Shaping a nanobody against a DUF1885 protein

How does a small binder hold on to a surface that mixes oily and charged side chains? The site on this DUF1885 domain-containing protein from Bacillaceae consists largely of strands, with aromatic and aliphatic residues near acids and amides. Covering the nonpolar ones releases water, but any polar group buried along the way needs a new partner. Every effect described here comes from a computed structure, and none has been confirmed by experiment.

The target sequence is: MTLSTFIKMKGSIKDDITIEDIKQLINQYRQSISHTSEQLAWDYSKTAFPYVLKVTDEGKHNWFYLYSEEKDYHMIAIGVDYEYIQTPDENKQRVPYIQISLSQHSTIGDKSKANEFAKFLSKKLKGELHLFNGRIIHFNLKK

The starting nanobody is: QVQLQESGGGLVQAGGSLRLSCAASGNPFSFKDMGWYRQAPGKEREFVAAIDLFGDTDYADSVKGRFTISRDNAKNTVYLQMNSLKPEDTAVYYCASTDGRYWGQGTQVTVSS

This is the structural model for those sequences.
Amino acid sequence: MTLSTFIKMKGSIKDDITIEDIKQLINQYRQSISHTSEQLAWDYSKTAFPYVLKVTDEGKHNWFYLYSEEKDYHMIAIGVDYEYIQTPDENKQRVPYIQISLSQHSTIGDKSKANEFAKFLSKKLKGELHLFNGRIIHFNLKK
Amino acid sequence: QVQLQESGGGLVQAGGSLRLSCAASGNPFSFKDMGWYRQAPGKEREFVAAIDLFGDTDYADSVKGRFTISRDNAKNTVYLQMNSLKPEDTAVYYCASTDGRYWGQGTQVTVSS
């Protein structure tokens, strides 16, 4: 089965998350790397972000994958969904989440980049990050 | 919200074959690990087969080599091809996400000797 990390939006700055929001955030990450490379005369933006974004017809609204032909990278899948939790007042709270998944063929490089993306997204969205190792980091609480 | 509907169950003689289908509607089906589970009368529900979002499969030892799980993400459908059926395969078969969040209603499979 897949190995996954999750960013749960309980208490985040957005009450709904679209796959387009995530694509825009990934593009901000890419631009941040590119800008730093230019300031340092650094031409390793492909090494820092070795993926091409791919969309399929069945996933176009809800997930995409980052694909690489670079030696140390293969693929990362990223999607959005939501869950409901029962609140104390008997209402259901809709909690959007991001899932980042690795296949059985994942590389150490893919896992490292997936962790970077997960932390970046969690910080930007003030989410609750559920790491691959089961640890939980709360970016939605100021401590 | 994902809704799952199984079909393809029925009565079959031992040694025969059946193909179960599980049609999904709602949220992205293709981004979920899916599985088949079964429950015989008076027994606990047991794992049969799973297929992850990348297409990698896993099987219970009792069905390896006889059953094949597959998915067609364009049709939002998961299949279970059951060959060389035995009376002990008689059960209600459920399609589900492997995280346990979504379950189908079940389809009866009965294998006569």
């Amino acid at each position: 089965m897949t190995l996954s990390t999750f960013i749960k939006m309980k208490g985040s700055i957005k009450d709904d998350i679209t796959i387009e929001d995530i694509k825009q955030l990934i593009n901000q990450y890419r631009q941040s790397i590119s800008h730093t490379s230019e300031q340092l005369a650094w031409d390793y933006s492909k090494t820092a972000f070795p993926y091409v974004l791919k969309v399929t017809d069945e996933g176009k609204h809800n997930w995409f994958y980052l694909y690489s032909e670079e030696k140390d990278y293969h693929m990362i899948a990223i999607g959005v969904d939501y869950e409901y939790i029962q609140t104390p007042d008997e209402n259901k709270q809709r909690v959007p989440y991001i899932q980042i998944s690795l296949s059985q063929h994942s590389t150490i490089g893919d896992k490292s980049k997936a962790n970077e993306f997960a932390k970046f997204l969690s910080k930007k969205l003030k989410g609750e990050l559920h790491l691959f190792n089961g640890r939980i980091i709360h970016f939605n609480l100021k401590k | 919200q994902v809704q799952l509907q199984e079909s393809g169950g029925g009565l079959v003689q031992a040694g025969g074959s059946l193909r179960l289908s599980c049609a999904a509607s709602g949220n992205p089906f293709s981004f979920k690990d899916m599985g088949w589970y079964r429950q015989a009368p008076g027994k606990e529900r047991e794992f049969v087969a799973a297929i992850d979002l990348f297409g990698d499969t896993d099987y219970a030892d009792s069905v390896k080599g006889r059953f094949t799980i597959s998915r067609d993400n364009a049709k939002n459908t998961v299949y279970l091809q059951m060959n060389s059926l035995k009376p002990e395969d008689t059960a209600v078969y459920y399609c589900a996400s492997t995280d346990g969040r979504y379950w189908g209603q079940g389809t009866q499979v009965t294998v006569s000797s």

Numbering runs sequentially along each chain, with no antibody scheme. Mutations are always in the binder, and each variant is compared with the parent sequence, the best design up to that point.

Q: Should we prioritize a variant with N27→F, D33→Q, I51→Y and L53→H?

A: No, predicted binding falls sharply. In the parent, CDR1's N27 hydrogen-bonds to target D81, and D33 to the side chain and backbone of target T2. In CDR2, L53 rests against that T2, while I51 only grazes target M1. The variant finds no reliable placement, so we cannot read its contacts or blame one mutation.

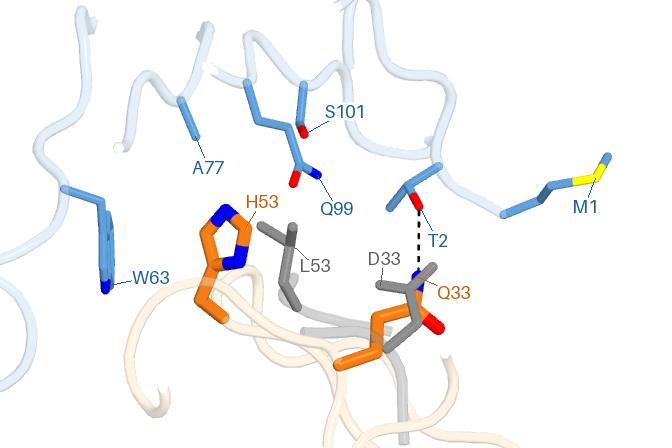
L53→H and D33→Q near target M1 and T2, with old side chains gray, new ones orange and target residues blue. Here and below, any dashes link polar atoms that lie close in one sampled model; the text follows the consensus of the predictions, so the two can differ.

Q: True or false: the variant with N27→D, F31→L and D56→L binds less tightly than the parent.

A: True, far less tightly by prediction, with no settled binding mode. CDR1's F31 normally lies across target W63, A77, I78, G79 and Q99, a surface leucine may cover less well. D27 could repel target D81, and L56 removes a polar group beside target Q104.

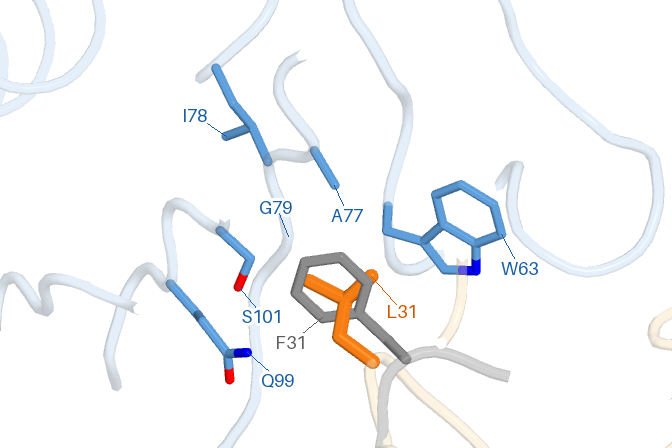
F31→L beside target W63, A77, G79 and Q99.

Q: I'm curious: do P28→T, S30→Y, F31→I and D56→G leave the target more firmly bound?

A: No, much less firmly in the model, which cannot place this binder with confidence. In the parent's CDR1, P28 touches target N62, S30 hydrogen-bonds to target W63, and F31 also leans on that tryptophan. Enlarging one neighbor of W63 while shrinking the other plausibly spoils the fit.

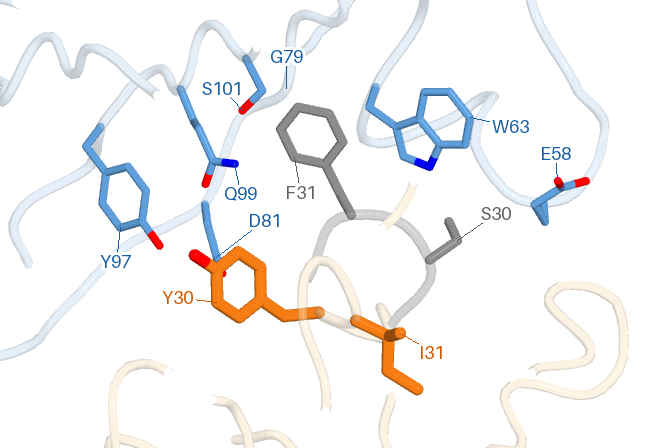
F31→I and S30→Y, laid onto the parent's pose, near target W63, G79 and Q99.

Q: Is binding diminished by F31→L, F54→Y and R101→Q?

A: Yes, the predicted loss is large and the pose uncertain. CDR2's F54 normally nestles among target T2, M75, A77, S101, L102 and S103, where an added hydroxyl may lack room. CDR3's R101 hydrogen-bonds to target Y97 and the backbone of Y82, which the shorter glutamine may not reach.

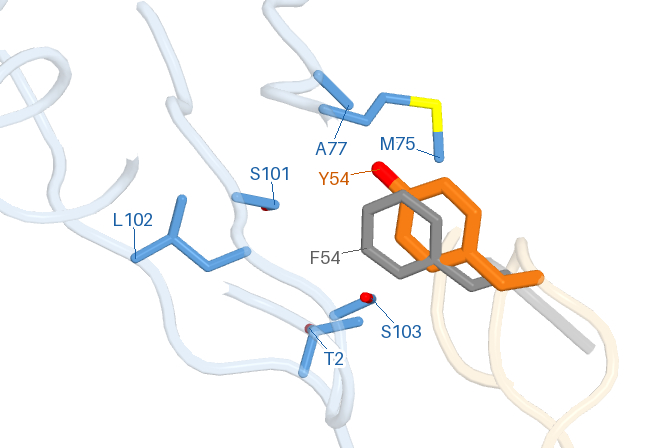
F54→Y, overlaid on the parent's pose, among target T2, M75, A77 and L102.

Q: We need a binder at least as good as the parent. Does one with N27→V, S30→R and K32→G clear that bar?

A: No, it is predicted to fall far short, without a dependable pose. In the parent, N27 hydrogen-bonds to target D81 and CDR1's K32 forms a salt bridge with it. Valine and glycine side chains can do neither, and R30 brings bulk beside target W63. Both phenylalanines remain, so they alone seem insufficient.

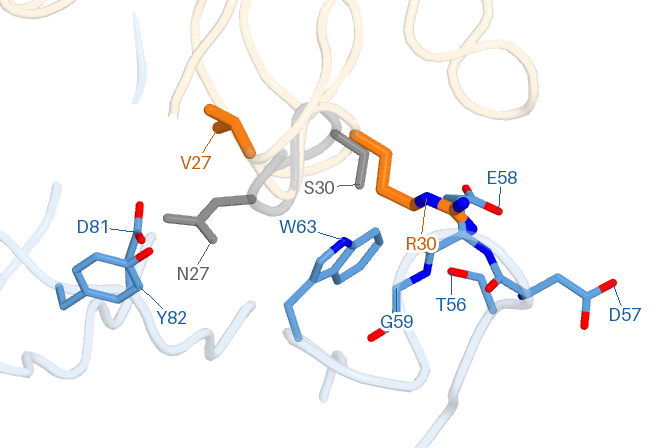
S30→R and N27→V, laid onto the parent's pose, near target E58, W63, D81 and Y82.

Q: Does a variant with P28→Y, F31→L, F54→Y and R101→S deserve priority?

A: No, computed binding drops steeply and no clear pose emerges. The L31 and Y54 pair returns with different companions, which casts suspicion on it without isolating it. Serine also lacks arginine's reach toward target Y82 and Y97.

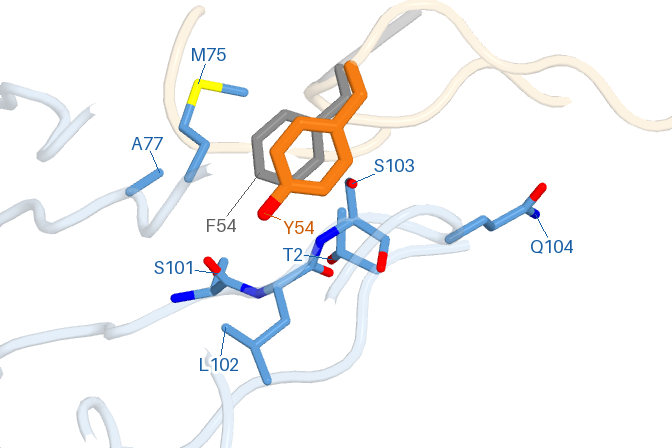
F54→Y, superimposed on the parent's pose, near target M75, A77, S103 and Q104.

Q: True or false: P28→R, F31→I and K32→H weaken binding.

A: True, greatly so in the prediction, and the binder's position is unresolved. Histidine is shorter than lysine and mostly neutral, a poor substitute in the salt bridge to target D81. Branched isoleucine probably cannot reproduce the flat face that F31 offers the strands.

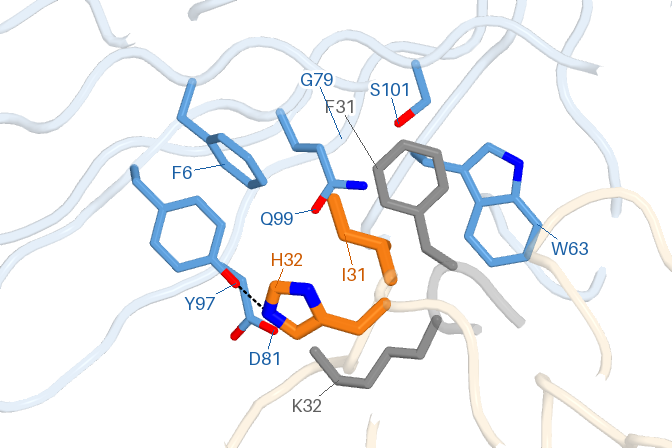
F31→I and K32→H near target W63, D81, Y97 and Q99.

Q: What do you think: is the target held more firmly with P28→T, D56→S and R101→K?

A: Yes, more firmly according to the model. T28 keeps the contact with target N62 and adds a backbone hydrogen bond to target D81; unlike proline, threonine has a backbone NH to offer. S56 hydrogen-bonds to target Q104, which D56 simply lay against. K101 trades arginine's hydrogen bonds for a salt bridge with target E83, although it sits near the like charge of target K8.

Elsewhere, F31's backbone gains a hydrogen bond to target Q99, and framework N73 gains one to target E58. The three mutations share the credit, and all carry forward into the new parent sequence.

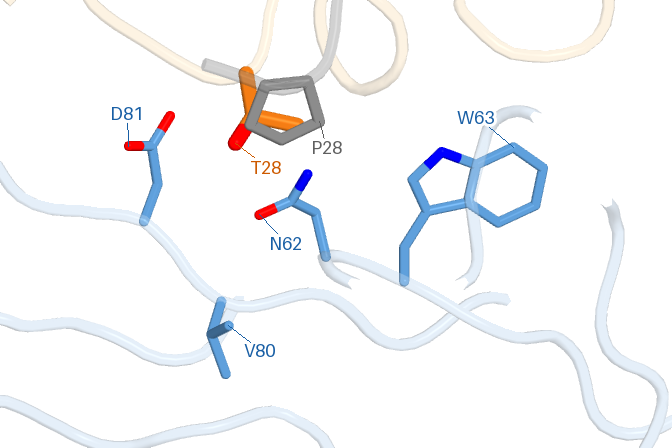
P28→T beside target N62, W63, V80 and D81.

Q: Do I51→M, D52→H, L53→I and T98→A diminish binding?

A: Yes, severely in the prediction, leaving no trustworthy pose. All four positions border the target's N-terminus: I51 and CDR3's T98 by M1, L53 by T2, and D52 by both. Histidine might crowd this corner while alanine withdraws contact, but we cannot separate the effects.

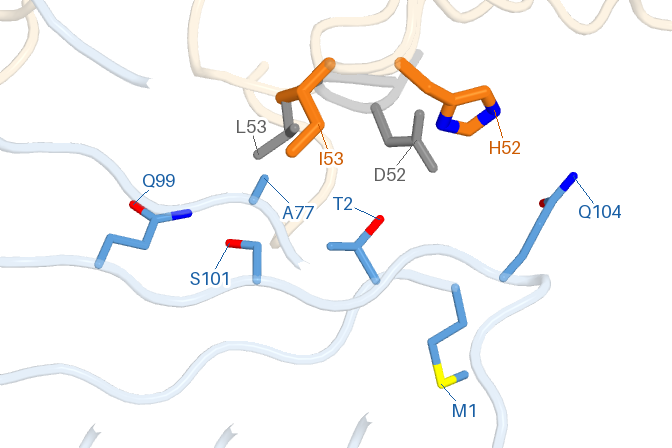
L53→I and D52→H near target M1, T2 and S101.

Q: Does a variant with F31→W, D33→P and D52→S at least match the parent?

A: No, its modelled binding is far weaker and its placement uncertain. Proline cannot make the side-chain hydrogen bonds that aspartate offers target T2, and it constrains the loop. Tryptophan keeps position 31 aromatic but may be too large for the space beside target W63.

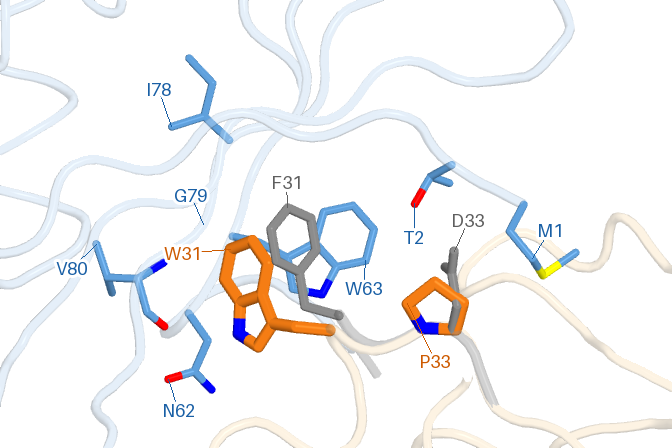
F31→W and D33→P, laid onto the parent's pose, near target M1, T2, W63 and G79.

Q: Should S30→K, F31→W, L53→V and S56→G move up our list of binders to make?

A: No, expected binding falls a long way, with no convincing pose. Two larger side chains now neighbor target W63, which suggests crowding. Meanwhile valine offers target T2 less surface, and glycine removes the hydroxyl facing target Q104.

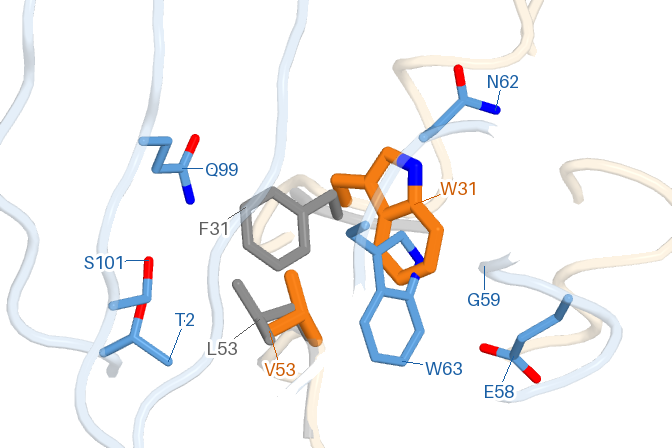
F31→W and L53→V, overlaid on the parent's pose, near target T2, W63 and Q99.

Q: True or false: the variant with S30→D, L53→I, F54→I and S56→E binds less tightly.

A: True, the computed loss is large and the model settles on no arrangement. F31 is intact here, but isoleucine may underfill F54's place by target M75 and A77. D30 also puts a charge where serine bonded to target W63. Either could contribute.

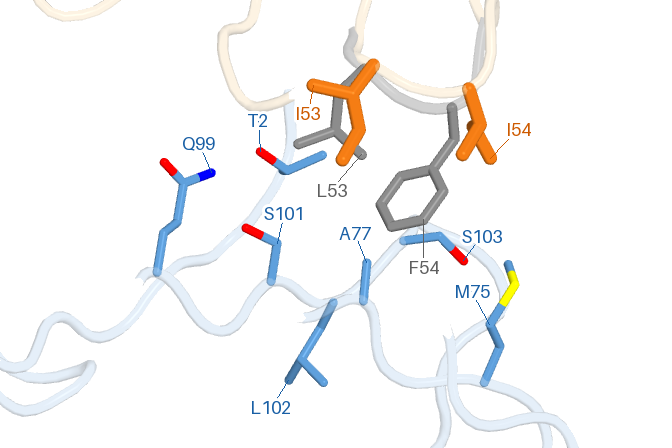
F54→I and L53→I, laid onto the parent's pose, near target T2, M75, A77 and L102.

Q: I wonder, do T28→P, S56→D and T98→S give a firmer hold on the target?

A: No, the predicted hold is less firm. P28 still touches target N62 and D81 but loses the backbone hydrogen bond. D56 keeps a hydrogen bond to target Q104, while S98 only brushes target M1. The hydrogen bonds from binder F31, K32 and N73 to target Q99, Y97 and E58, respectively, also disappear. Proline may be unsettling CDR1, though it does not act alone.

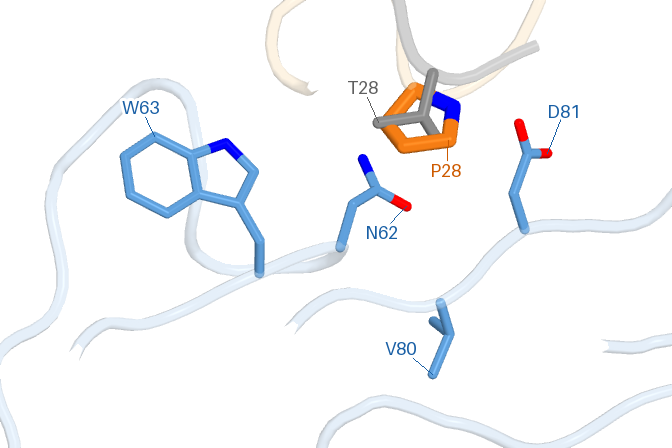
T28→P beside target N62, W63, V80 and D81.

Q: Is binding reduced with G26→R, D52→W and S56→F?

A: Yes, heavily in the model, and the binder adopts a different pose. W52 leaves target M1, lies against target T2, S101 and S103, and hydrogen-bonds to S101. F56 swaps the bond to target Q104 for contact with target W63, M75 and A77, ground that F31 and F54 occupy in the parent. Position 26 has no lasting contact before or after. The new rings seem to displace a better arrangement.

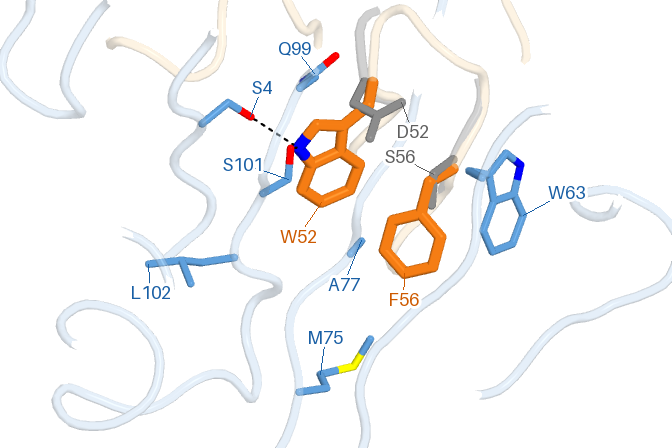
D52→W and S56→F, with the old binder laid onto the new pose, near target W63, M75, A77 and S101.

Q: We still want to equal the parent or better it. Do T28→P, S30→N, M34→L and K101→R manage that?

A: No, they fall far short in the prediction, with no reliable pose. The reversions give up T28's backbone bond to target D81 and replace the lysine paired with target E83. Yet the starting design docks with both P28 and R101, so suspicion also falls on N30, beside target W63, and on L34. M34 makes no steady target contact, so any effect there is probably indirect.

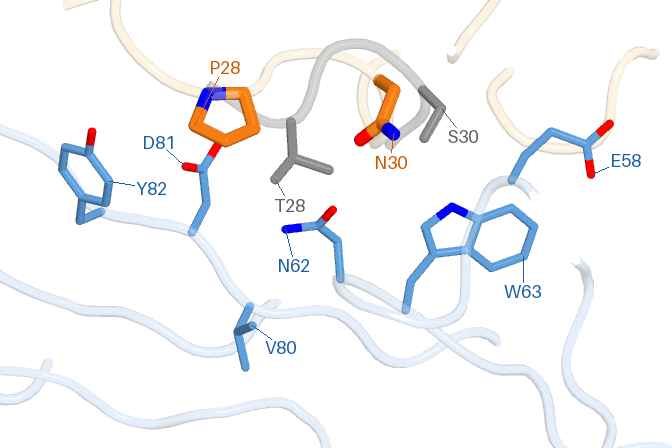
T28→P and S30→N near target N62, W63 and D81.

Q: Should we prioritize N27→K, D52→A, L53→I and S56→D?

A: Yes, predicted binding rises. N27 only touches target D81 and Y82 in this parent; K27 keeps the Y82 contact and forms a salt bridge with D81. A52 draws back from target M1 and T2, while I53 stays against T2 and adds a backbone hydrogen bond to it. D56 touches target Q104 without serine's hydrogen bond, and F54 loses contact with target S101.

The new charge pair and backbone bond plausibly outweigh those losses. I53 and D56 also appear in weaker variants, so neither decides the outcome alone. All four mutations enter the parent sequence.

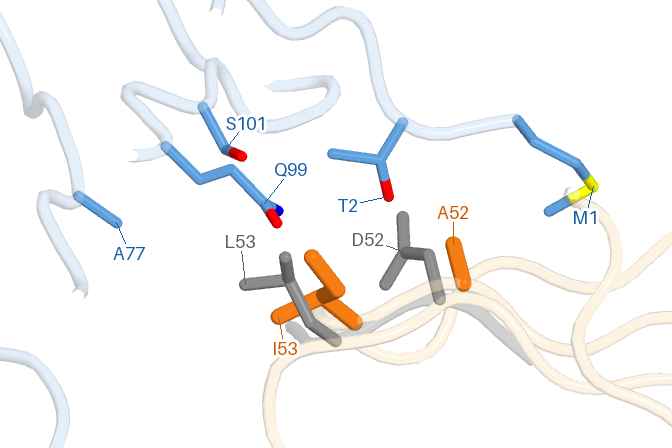
L53→I and D52→A near target M1, T2 and S101.

Q: True or false: F31→M, K32→N, A52→V and Y102→R loosen binding.

A: True, by a wide predicted margin, and the pose changes. M31 touches the same target residues as F31 but lacks its backbone bond to target Q99. N32 bonds to that glutamine, giving up lysine's salt bridge to target D81 and hydrogen bond to target Y97. V52 now meets target Q104, and CDR3's R102 loses tyrosine's faint contact with target Y82. Covering the same patch appears insufficient without the surrounding polar links.

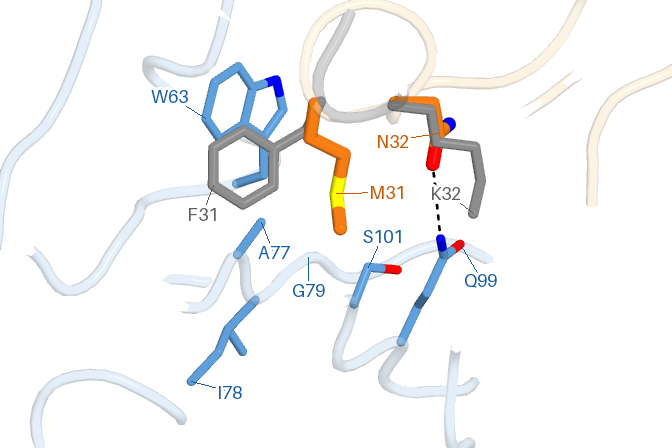
F31→M and K32→N, with the old binder laid onto the new pose, near target W63, G79 and Q99.

The best design overall carries N27→K, P28→T, D52→A, L53→I and R101→K, with position 56 back at aspartate. It is predicted to bind far better than the start, with moderate confidence in the interface.

Its sequence is: QVQLQESGGGLVQAGGSLRLSCAASGKTFSFKDMGWYRQAPGKEREFVAAIAIFGDTDYADSVKGRFTISRDNAKNTVYLQMNSLKPEDTAVYYCASTDGKYWGQGTQVTVSS

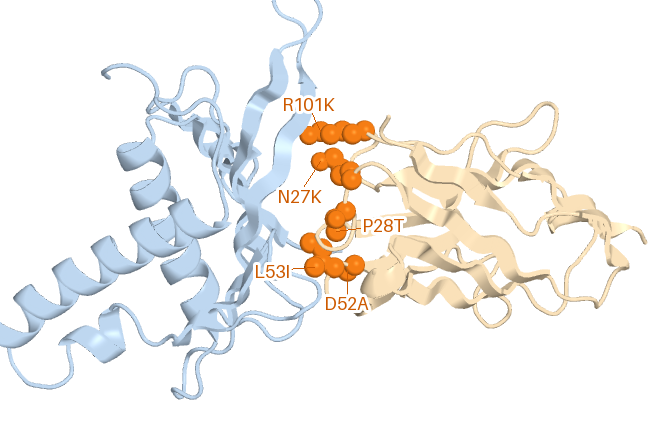
The whole final complex, with the target pale blue, the binder pale orange and side chains that differ from the start as orange spheres.

So what does this target want? The predictions favor phenylalanine at binder position 31, over the target's W63 and A77 to G79, and at 54, against the target's Y65, M75, A77 and L102. Around these rings they favor lysines at 27 and 32 for target D81, and at 101 for target E83. They also favor serine at 30 for target W63, aspartate at 33 for target T2, and framework asparagine at 73 for target E58. Threonine at 28, and alanine at 52 beside isoleucine at 53, belong to the preferred combinations, while 56 accepts serine or aspartate.

The predictions argue against replacing either phenylalanine, enlarging position 30, removing K32 or D33, and putting large rings at 52 and 56. Because every mutation comes with companions, these are preferences inferred from combinations, and whether any design really binds remains unknown.